# A nanobody against a MaoC-like domain

A tryptophan on one of the target's helices stood out at this site, offering a broad aromatic surface close to two acidic aspartates. Beyond it lay a largely hydrophobic helix and a strand with backbone groups available for hydrogen bonding. The target was a MaoC-like domain-containing protein from Alphaproteobacteria, and the binder was a nanobody. All structures were modelled and all effects were worked out by comparing those models, with nothing measured.

Target sequence: MTRSDTPFGPVSGPDMADWCALLNDDNQIHLTREAAEAAGFGPRRVNPGPANLAYLMSAFMADDPDREITAVDARFVGNVLEDDNLVARTDGDEATLLRDGAPVVTATFTFGEPE

Starting nanobody: EVQLVESGGGLVQPGGSLRLSCAASGRTSLILVMAWFRQAPGQEREFVAGIIWGSSNTLYADSVRGRFTNSRDNSKNTLYLQMNSLRAEDTAVYYCAALVLLGALGGGGYKLKFYWGQGTLVTVSS

Here is the predicted structure of the unmutated complex.
Amino acid sequence: MTRSDTPFGPVSGPDMADWCALLNDDNQIHLTREAAEAAGFGPRRVNPGPANLAYLMSAFMADDPDREITAVDARFVGNVLEDDNLVARTDGDEATLLRDGAPVVTATFTFGEPE
Amino acid sequence: EVQLVESGGGLVQPGGSLRLSCAASGRTSLILVMAWFRQAPGQEREFVAGIIWGSSNTLYADSVRGRFTNSRDNSKNTLYLQMNSLRAEDTAVYYCAALVLLGALGGGGYKLKFYWGQGTLVTVSS
């Protein structure tokens, strides 16, 4: 039984350039539809990995404002593309980012020291 | 180290508007998410709005959806909260927070830290 589901999206292709500037990531699959298509994703830019985690982080901040995230261990099991609609599912210390009901990221979060 | 400074709080009548700002300084290139929280006297801290720093994606608490708008200015490393249609129950100290990437551990592991501002008081009163 999950504790909460938080919808996000549609994922903005143009926003990916801002992510790339922040991350110092110049992989063209994030920046042009042509590069994404050449890499086998179709003409839809691929979201950078840390941006996908940020959806889960944002959902946890909303769900559990008294706990501070200090680490995450994640598996990237699918890709997030521009125009996707997502659900961030949080349950305890675990979270899953879902694309059309299918997981694309699974993660376990670590929180700050107990009092 | 990231420092966050809130401004824009004050006294406003019900139905009024305020715009809060949170200026980030220091090692700001590693911010992943910024958010507003608030705390009224005698209440637990609550989430107000969050924004994924590299995008326009914003998440709102149900109590403020439709009235508050979160936004960012990347050139100034500043988060804004436009608060419209203010109500007495919006009275609180508003805090800015940033979730910052400290390092990648490989294999999908990341080390993170929250940074908090000092808060800015919003009072909604006749």

Numbering runs sequentially along each chain, not by an antibody convention. Of the nanobody's three binding loops, CDR1 lay against the target's Trp19 and the helix carrying Met57 and Met61, CDR2 covered Asp15, Trp19 and Tyr55, and CDR3 paired with the strand around Val72. Each step made one or more swaps in the current lead, the best design up to that point.

Step 1. Changing serine 55 to glycine in CDR2 improved predicted binding. Ser55 had rested against the target's Asp15, whereas Gly55 only grazed Asp15 and Trp19, and the binder's Asn57 lost contact with the target's Tyr55. These contacts did not explain the gain. Glycine can adopt backbone angles that other residues find costly, which may have suited this turn. The design became the current lead.

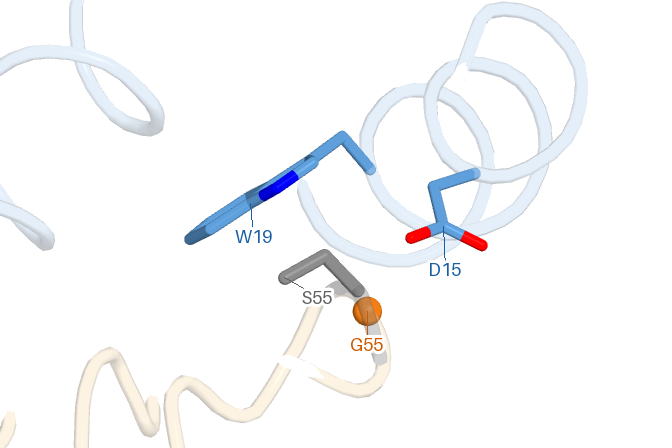
Serine 55 to glycine beside the target's Asp15 and Trp19, with the old side chain in gray, the new residue in orange and target residues in blue. The close-ups each come from a single predicted structure, whose polar contacts are dashed; the description keeps to bonds found in a majority of the models.

Step 2. Serine 29 to leucine in CDR1, leucine 59 to tyrosine in CDR2 and leucine 102 to arginine in CDR3 together gave a poorer predicted binder. Tyr59 hydrogen-bonded to the target's Ser58 and traded Thr6 for Phe8, while positions 29 and 102 stayed peripheral. Elsewhere, the binder's Phe47 left the target's Met61, Phe114 left Ile69, and Arg45 lost a hydrogen bond to the Pro65 backbone. Those losses may have outweighed the new bond, and the swaps were dropped.

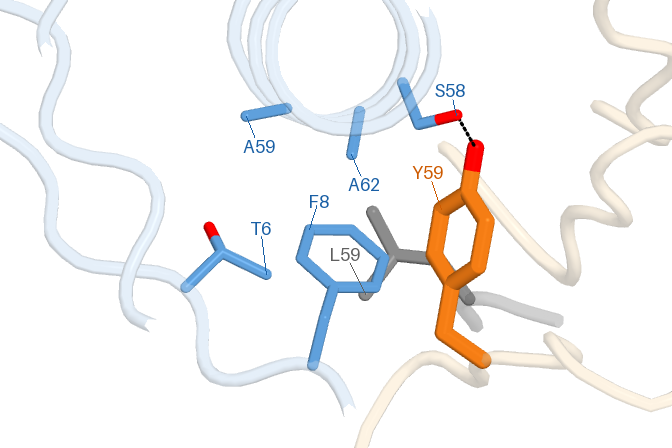
Leucine 59 to tyrosine, with the target's Thr6, Phe8, Ser58 and Ala62.

Step 3. Glycine 54 to alanine in CDR2 was computed to be unfavorable. The Gly54 backbone had hydrogen-bonded to the target's Trp19; Ala54 instead pressed against Asp18 and Trp19, without that bond. Even a methyl group seemed enough to disturb the loop's close approach, so the glycine stayed.

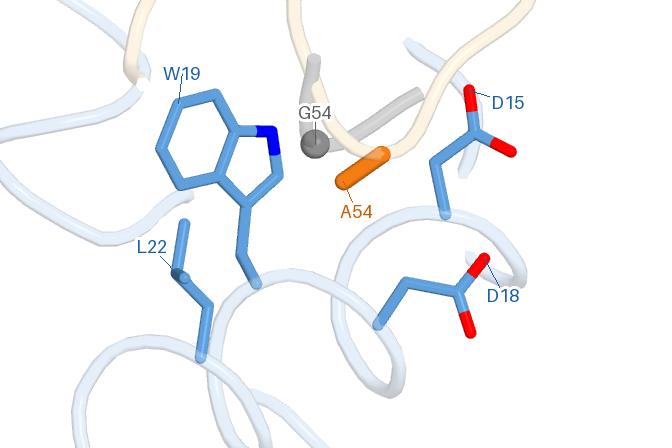
Glycine 54 to alanine, with the target's Asp15, Asp18, Trp19 and Leu22.

Step 4. With leucine 99 to tryptophan, leucine 112 to isoleucine and phenylalanine 114 to leucine, all in CDR3, predicted binding was greatly reduced. Trp99 added contact with the target's Met61 and a hydrogen bond to the Ile69 backbone. However, Ile112 lacked the backbone pairing that Leu112 had made with the target's Thr70, and Leu114 lost the phenylalanine's hold on Met61, Glu68 and Ile69. The binder's Trp116 also lost its hydrogen bond to Glu68. The combination probably loosened CDR3 from the strand, and it was discarded.

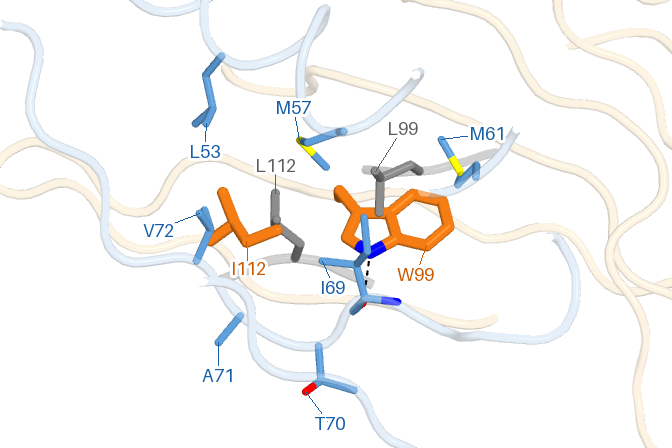
Leucine 112 to isoleucine and leucine 99 to tryptophan, with the target's Met57, Met61 and Ile69 through Val72.

Step 5. Leucine 32 to phenylalanine in CDR1, glycine 55 to tryptophan in CDR2 and leucine 112 to alanine in CDR3 made a far poorer predicted binder. The complex could not be modelled reliably, so there were no new contacts to interpret. Leu32 had touched the target's Trp19 and Met57, Gly55 had sat near Asp15, and Leu112 had bridged Met57 and the strand. Crowding in the first two loops or a cavity under the third could have been responsible. The current lead stood.

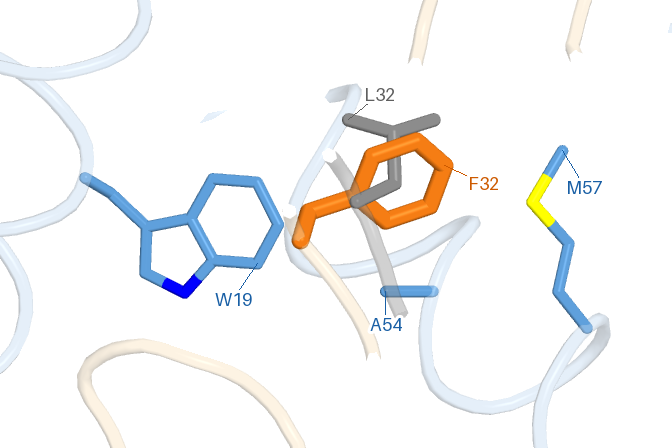
Leucine 32 to phenylalanine, with the target's Trp19, Ala54 and Met57.

Step 6. Predicted binding was reduced by glycine 55 to asparagine in CDR2. Asn55 turned a glancing contact with the target's Asp15 into a firm one and hydrogen-bonded to Tyr55, but the binder's neighboring Gly54 lost its bond to Trp19. Both serine and asparagine had now trailed glycine, suggesting that the turn's shape mattered more than side-chain contacts. Gly55 was kept.

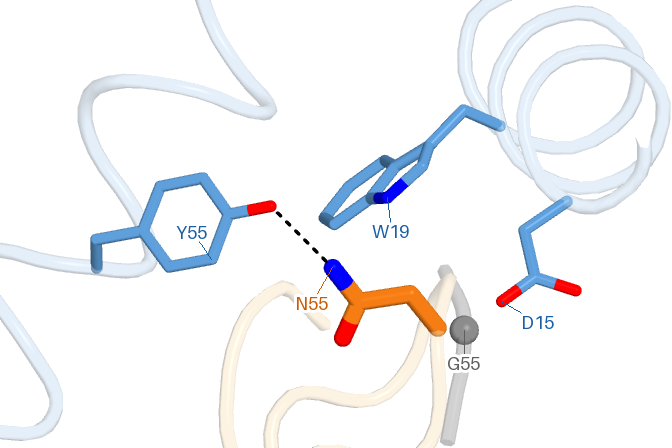
Glycine 55 to asparagine, with the target's Asp15, Trp19 and Tyr55.

Step 7. Combining leucine 32 to phenylalanine in CDR1 with serine 56 to threonine and leucine 59 to isoleucine in CDR2 was computed to be unfavorable. Phe32 kept the target's Met57 but lost Trp19. Thr56 hydrogen-bonded to Asp15, which the serine had only brushed, and Ile59 shifted from Thr6 and Ala62 to Phe8 and Ser58. The altered hydrophobic fit may have cost more than the bond returned. None of the swaps was retained.

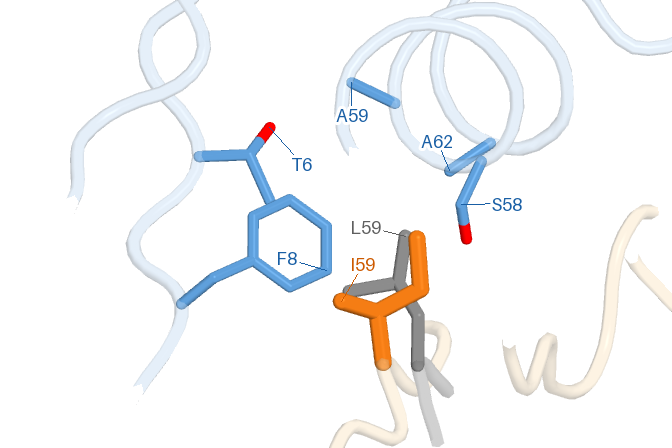
Leucine 59 to isoleucine, with the target's Thr6, Phe8, Ser58 and Ala62.

Step 8. Leucine 99 to valine in CDR3 left predicted binding essentially unchanged. The shorter side chain gave up the target's Met57 and Ile69 for Met61, while the binder's Tyr110 gained contact with Phe76. One hydrophobic contact apparently could stand in for another here. The current lead kept Leu99.

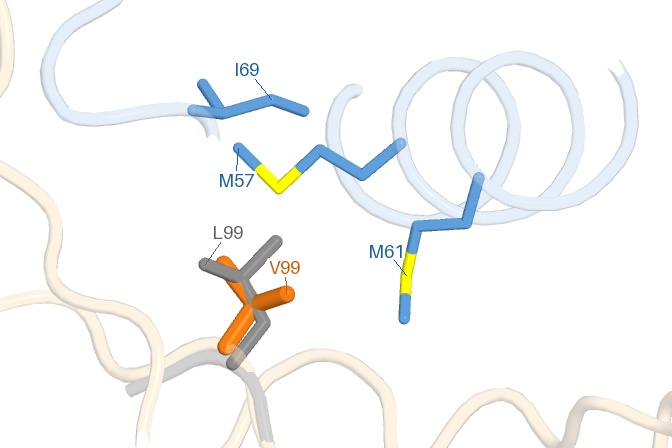
Leucine 99 to valine, with the target's Met57, Met61 and Ile69.

Step 9. A much poorer predicted binder came from valine 33 to isoleucine in CDR1, isoleucine 52 to leucine in CDR2 and phenylalanine 114 to isoleucine in CDR3. Ile33 added the target's Met57 to its contacts, but Leu52 lost Phe8 and Ser58, and Ile114 lost Met61 and Ile69, keeping only Glu68. As in step 4, removing the ring at 114 accompanied a large decline, though neither step isolated it. The set was dropped.

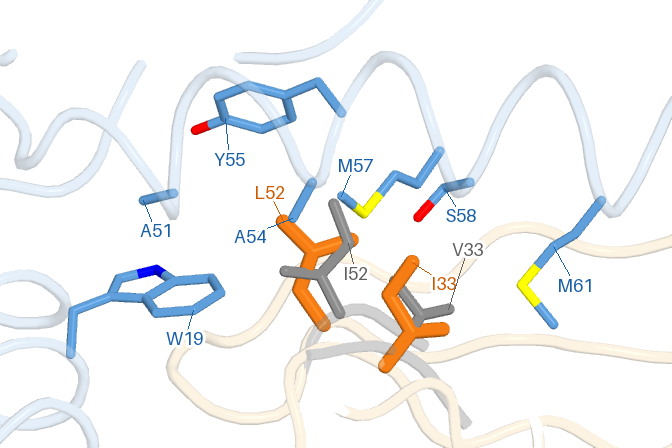
Isoleucine 52 to leucine and valine 33 to isoleucine, with the target's Trp19, Ala54, Tyr55, Met57, Ser58 and Met61.

Step 10. Leucine 30 to glycine in CDR1, with isoleucine 52 to proline and asparagine 57 to aspartate in CDR2, produced a better predicted binder. Gly30 skimmed the target's Leu22, where the leucine had made no lasting contact. Pro52 gave up Phe8 and Ser58 but still nestled against Trp19, Ala54 and Tyr55. Asp57 stayed on Phe8 and added a hydrogen bond to the target's Gly9 backbone, and the binder's framework Arg72 gained a salt bridge to Asp15. The gain came despite Leu32 and Gly54 losing their links to Trp19. Proline may have stiffened CDR2 in a useful shape, but no swap could be credited alone. All three entered the current lead.

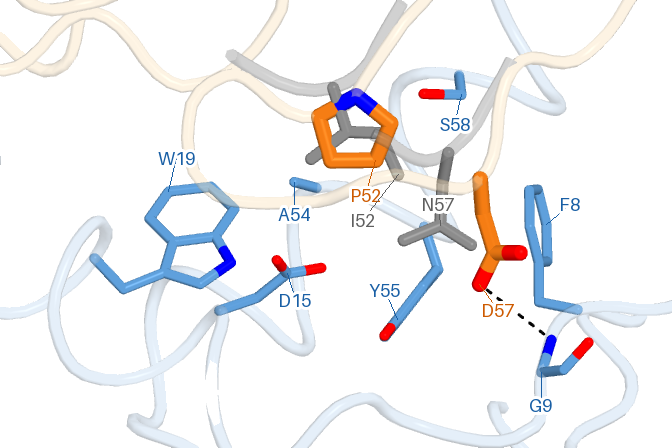
Isoleucine 52 to proline and asparagine 57 to aspartate, with the target's Phe8, Gly9, Asp15, Trp19, Ala54 and Tyr55.

Step 11. Serine 56 to aspartate in CDR2 reduced predicted binding. In the current lead, Ser56 hydrogen-bonded to the target's Asp15 through both backbone and side chain. Asp56 kept the backbone bond but put one negative charge beside another. Repulsion in place of a hydrogen bond was the likely cause, and the serine stayed.

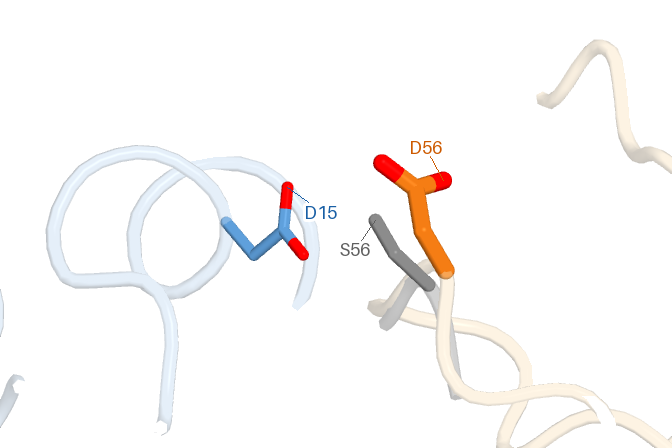
Serine 56 to aspartate, beside the target's Asp15.

Step 12. Valine 33 to methionine in CDR1, with proline 52 to isoleucine and glycine 55 to serine in CDR2, was computed to be strongly unfavorable. Met33 left the target's Ala54 and reached Met57 and Ser58, Ile52 regained Phe8 and Ser58, and Ser55 settled on Asp15. Meanwhile, the binder's Asp57 lost its bond to Gly9 and Leu59 lost Phe8. The larger side chains made more contact themselves but may have displaced their neighbors. The current lead was unchanged.

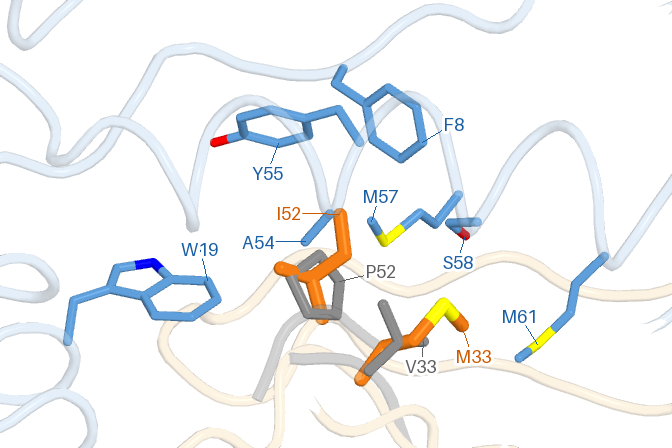
Proline 52 to isoleucine and valine 33 to methionine, with the target's Phe8, Trp19, Ala54, Tyr55, Met57 and Met61.

Step 13. Predicted binding was sharply reduced after serine 29 to leucine in CDR1, glycine 54 to isoleucine in CDR2 and tyrosine 110 to phenylalanine in CDR3. Leu29 met the target's Leu22 more fully, and Phe110 preserved the tyrosine's contacts with Leu53, Val72 and Phe76. Ile54 pushed against Asp15, Asp18 and Trp19, and the binder's Ser56 lost its hydrogen bonds to Asp15. Given step 3, bulk at 54 was the likeliest cause. The swaps were discarded.

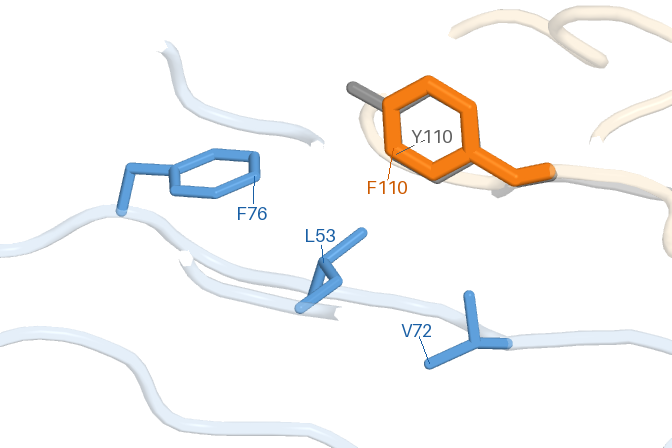
Tyrosine 110 to phenylalanine, with the target's Leu53, Val72 and Phe76.

Step 14. Aspartate 57 to leucine in CDR2, with lysine 113 to arginine and phenylalanine 114 to tryptophan in CDR3, yielded a poorer predicted binder. Leu57 lay against the target's Phe8, Gly9 and Tyr55, but its nonpolar side chain could not supply the hydrogen bond to Gly9. Arg113 lost the lysine's faint contact with Ile69, and Trp114 touched the same residues as the phenylalanine. The missing bond was a plausible cause, and the set was not kept.

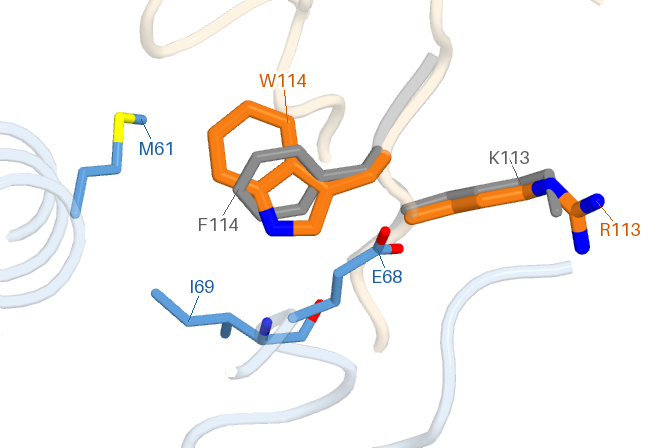
Phenylalanine 114 to tryptophan and lysine 113 to arginine, with the target's Met61, Glu68 and Ile69.

Step 15. On its own, proline 52 to phenylalanine in CDR2 was computed to be unfavorable. Phe52 added the target's Phe8 to the proline's contacts, and the binder's Gly54 regained hydrogen bonding to Trp19. However, Asp57 and Leu59 both lost Phe8, and Asp57 left Gly9 to sit near the like-charged Asp15. The large ring seemed to have displaced this end of the loop, so Pro52 remained.

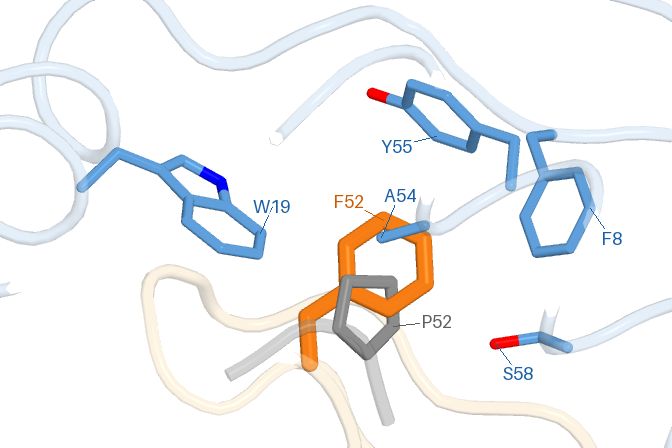
Proline 52 to phenylalanine, with the target's Phe8, Trp19, Ala54, Tyr55 and Ser58.

Step 16. After lysine 111 to arginine in CDR3, predicted binding was about the same. The lysine had brushed the target's Thr70, and the arginine brushed Thr70 and Ala71. With so little contact, either positive side chain seemed to serve, and Lys111 was retained.

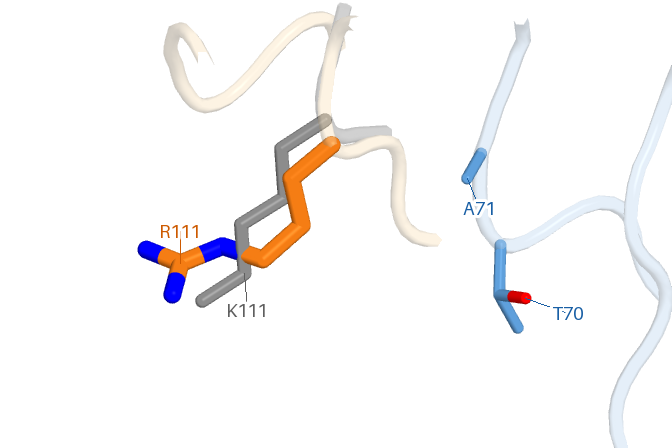
Lysine 111 to arginine, with the target's Thr70 and Ala71.

The best design overall came from step 10 and carried Gly30, Pro52, Gly55 and Asp57. It was a far better predicted binder than the start, and its interface was modelled with confidence.

Final nanobody: EVQLVESGGGLVQPGGSLRLSCAASGRTSGILVMAWFRQAPGQEREFVAGIPWGGSDTLYADSVRGRFTNSRDNSKNTLYLQMNSLRAEDTAVYYCAALVLLGALGGGGYKLKFYWGQGTLVTVSS

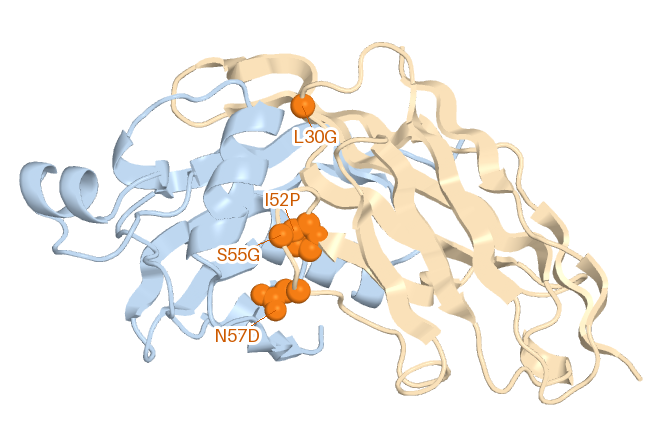
The final complex, with the target in pale blue, the binder in pale orange and side chains that differ from the start as orange spheres.

Around the target's Trp19, the predictions favored a compact CDR2, with glycines at binder positions 54 and 55 and proline rather than phenylalanine at 52. The loop's polar contacts came from Ser56, bonded to the target's Asp15, and Asp57, bonded to the Gly9 backbone, while framework Arg72 balanced the charges of Asp15 and Asp18.

Along the target's Met57, Met61 and strand, the favored designs used hydrophobic side chains: the binder's Leu32, Val33, Phe37, Phe47, leucine or valine at 99, Tyr110, Leu112 and Phe114. Binder residues 108, 110 and 112 also paired through their backbones with the target's Ala74, Val72 and Thr70. The evidence in this region came mostly from combined swaps or from contacts alone, making it less certain.

The predictions argued against side chains at binder positions 54 and 55, a negative charge at 56 and, more tentatively, shrinking Leu112 or Phe114. They also disfavored swaps that gained contacts of their own while disturbing the hydrogen bonds and packing of their neighbors.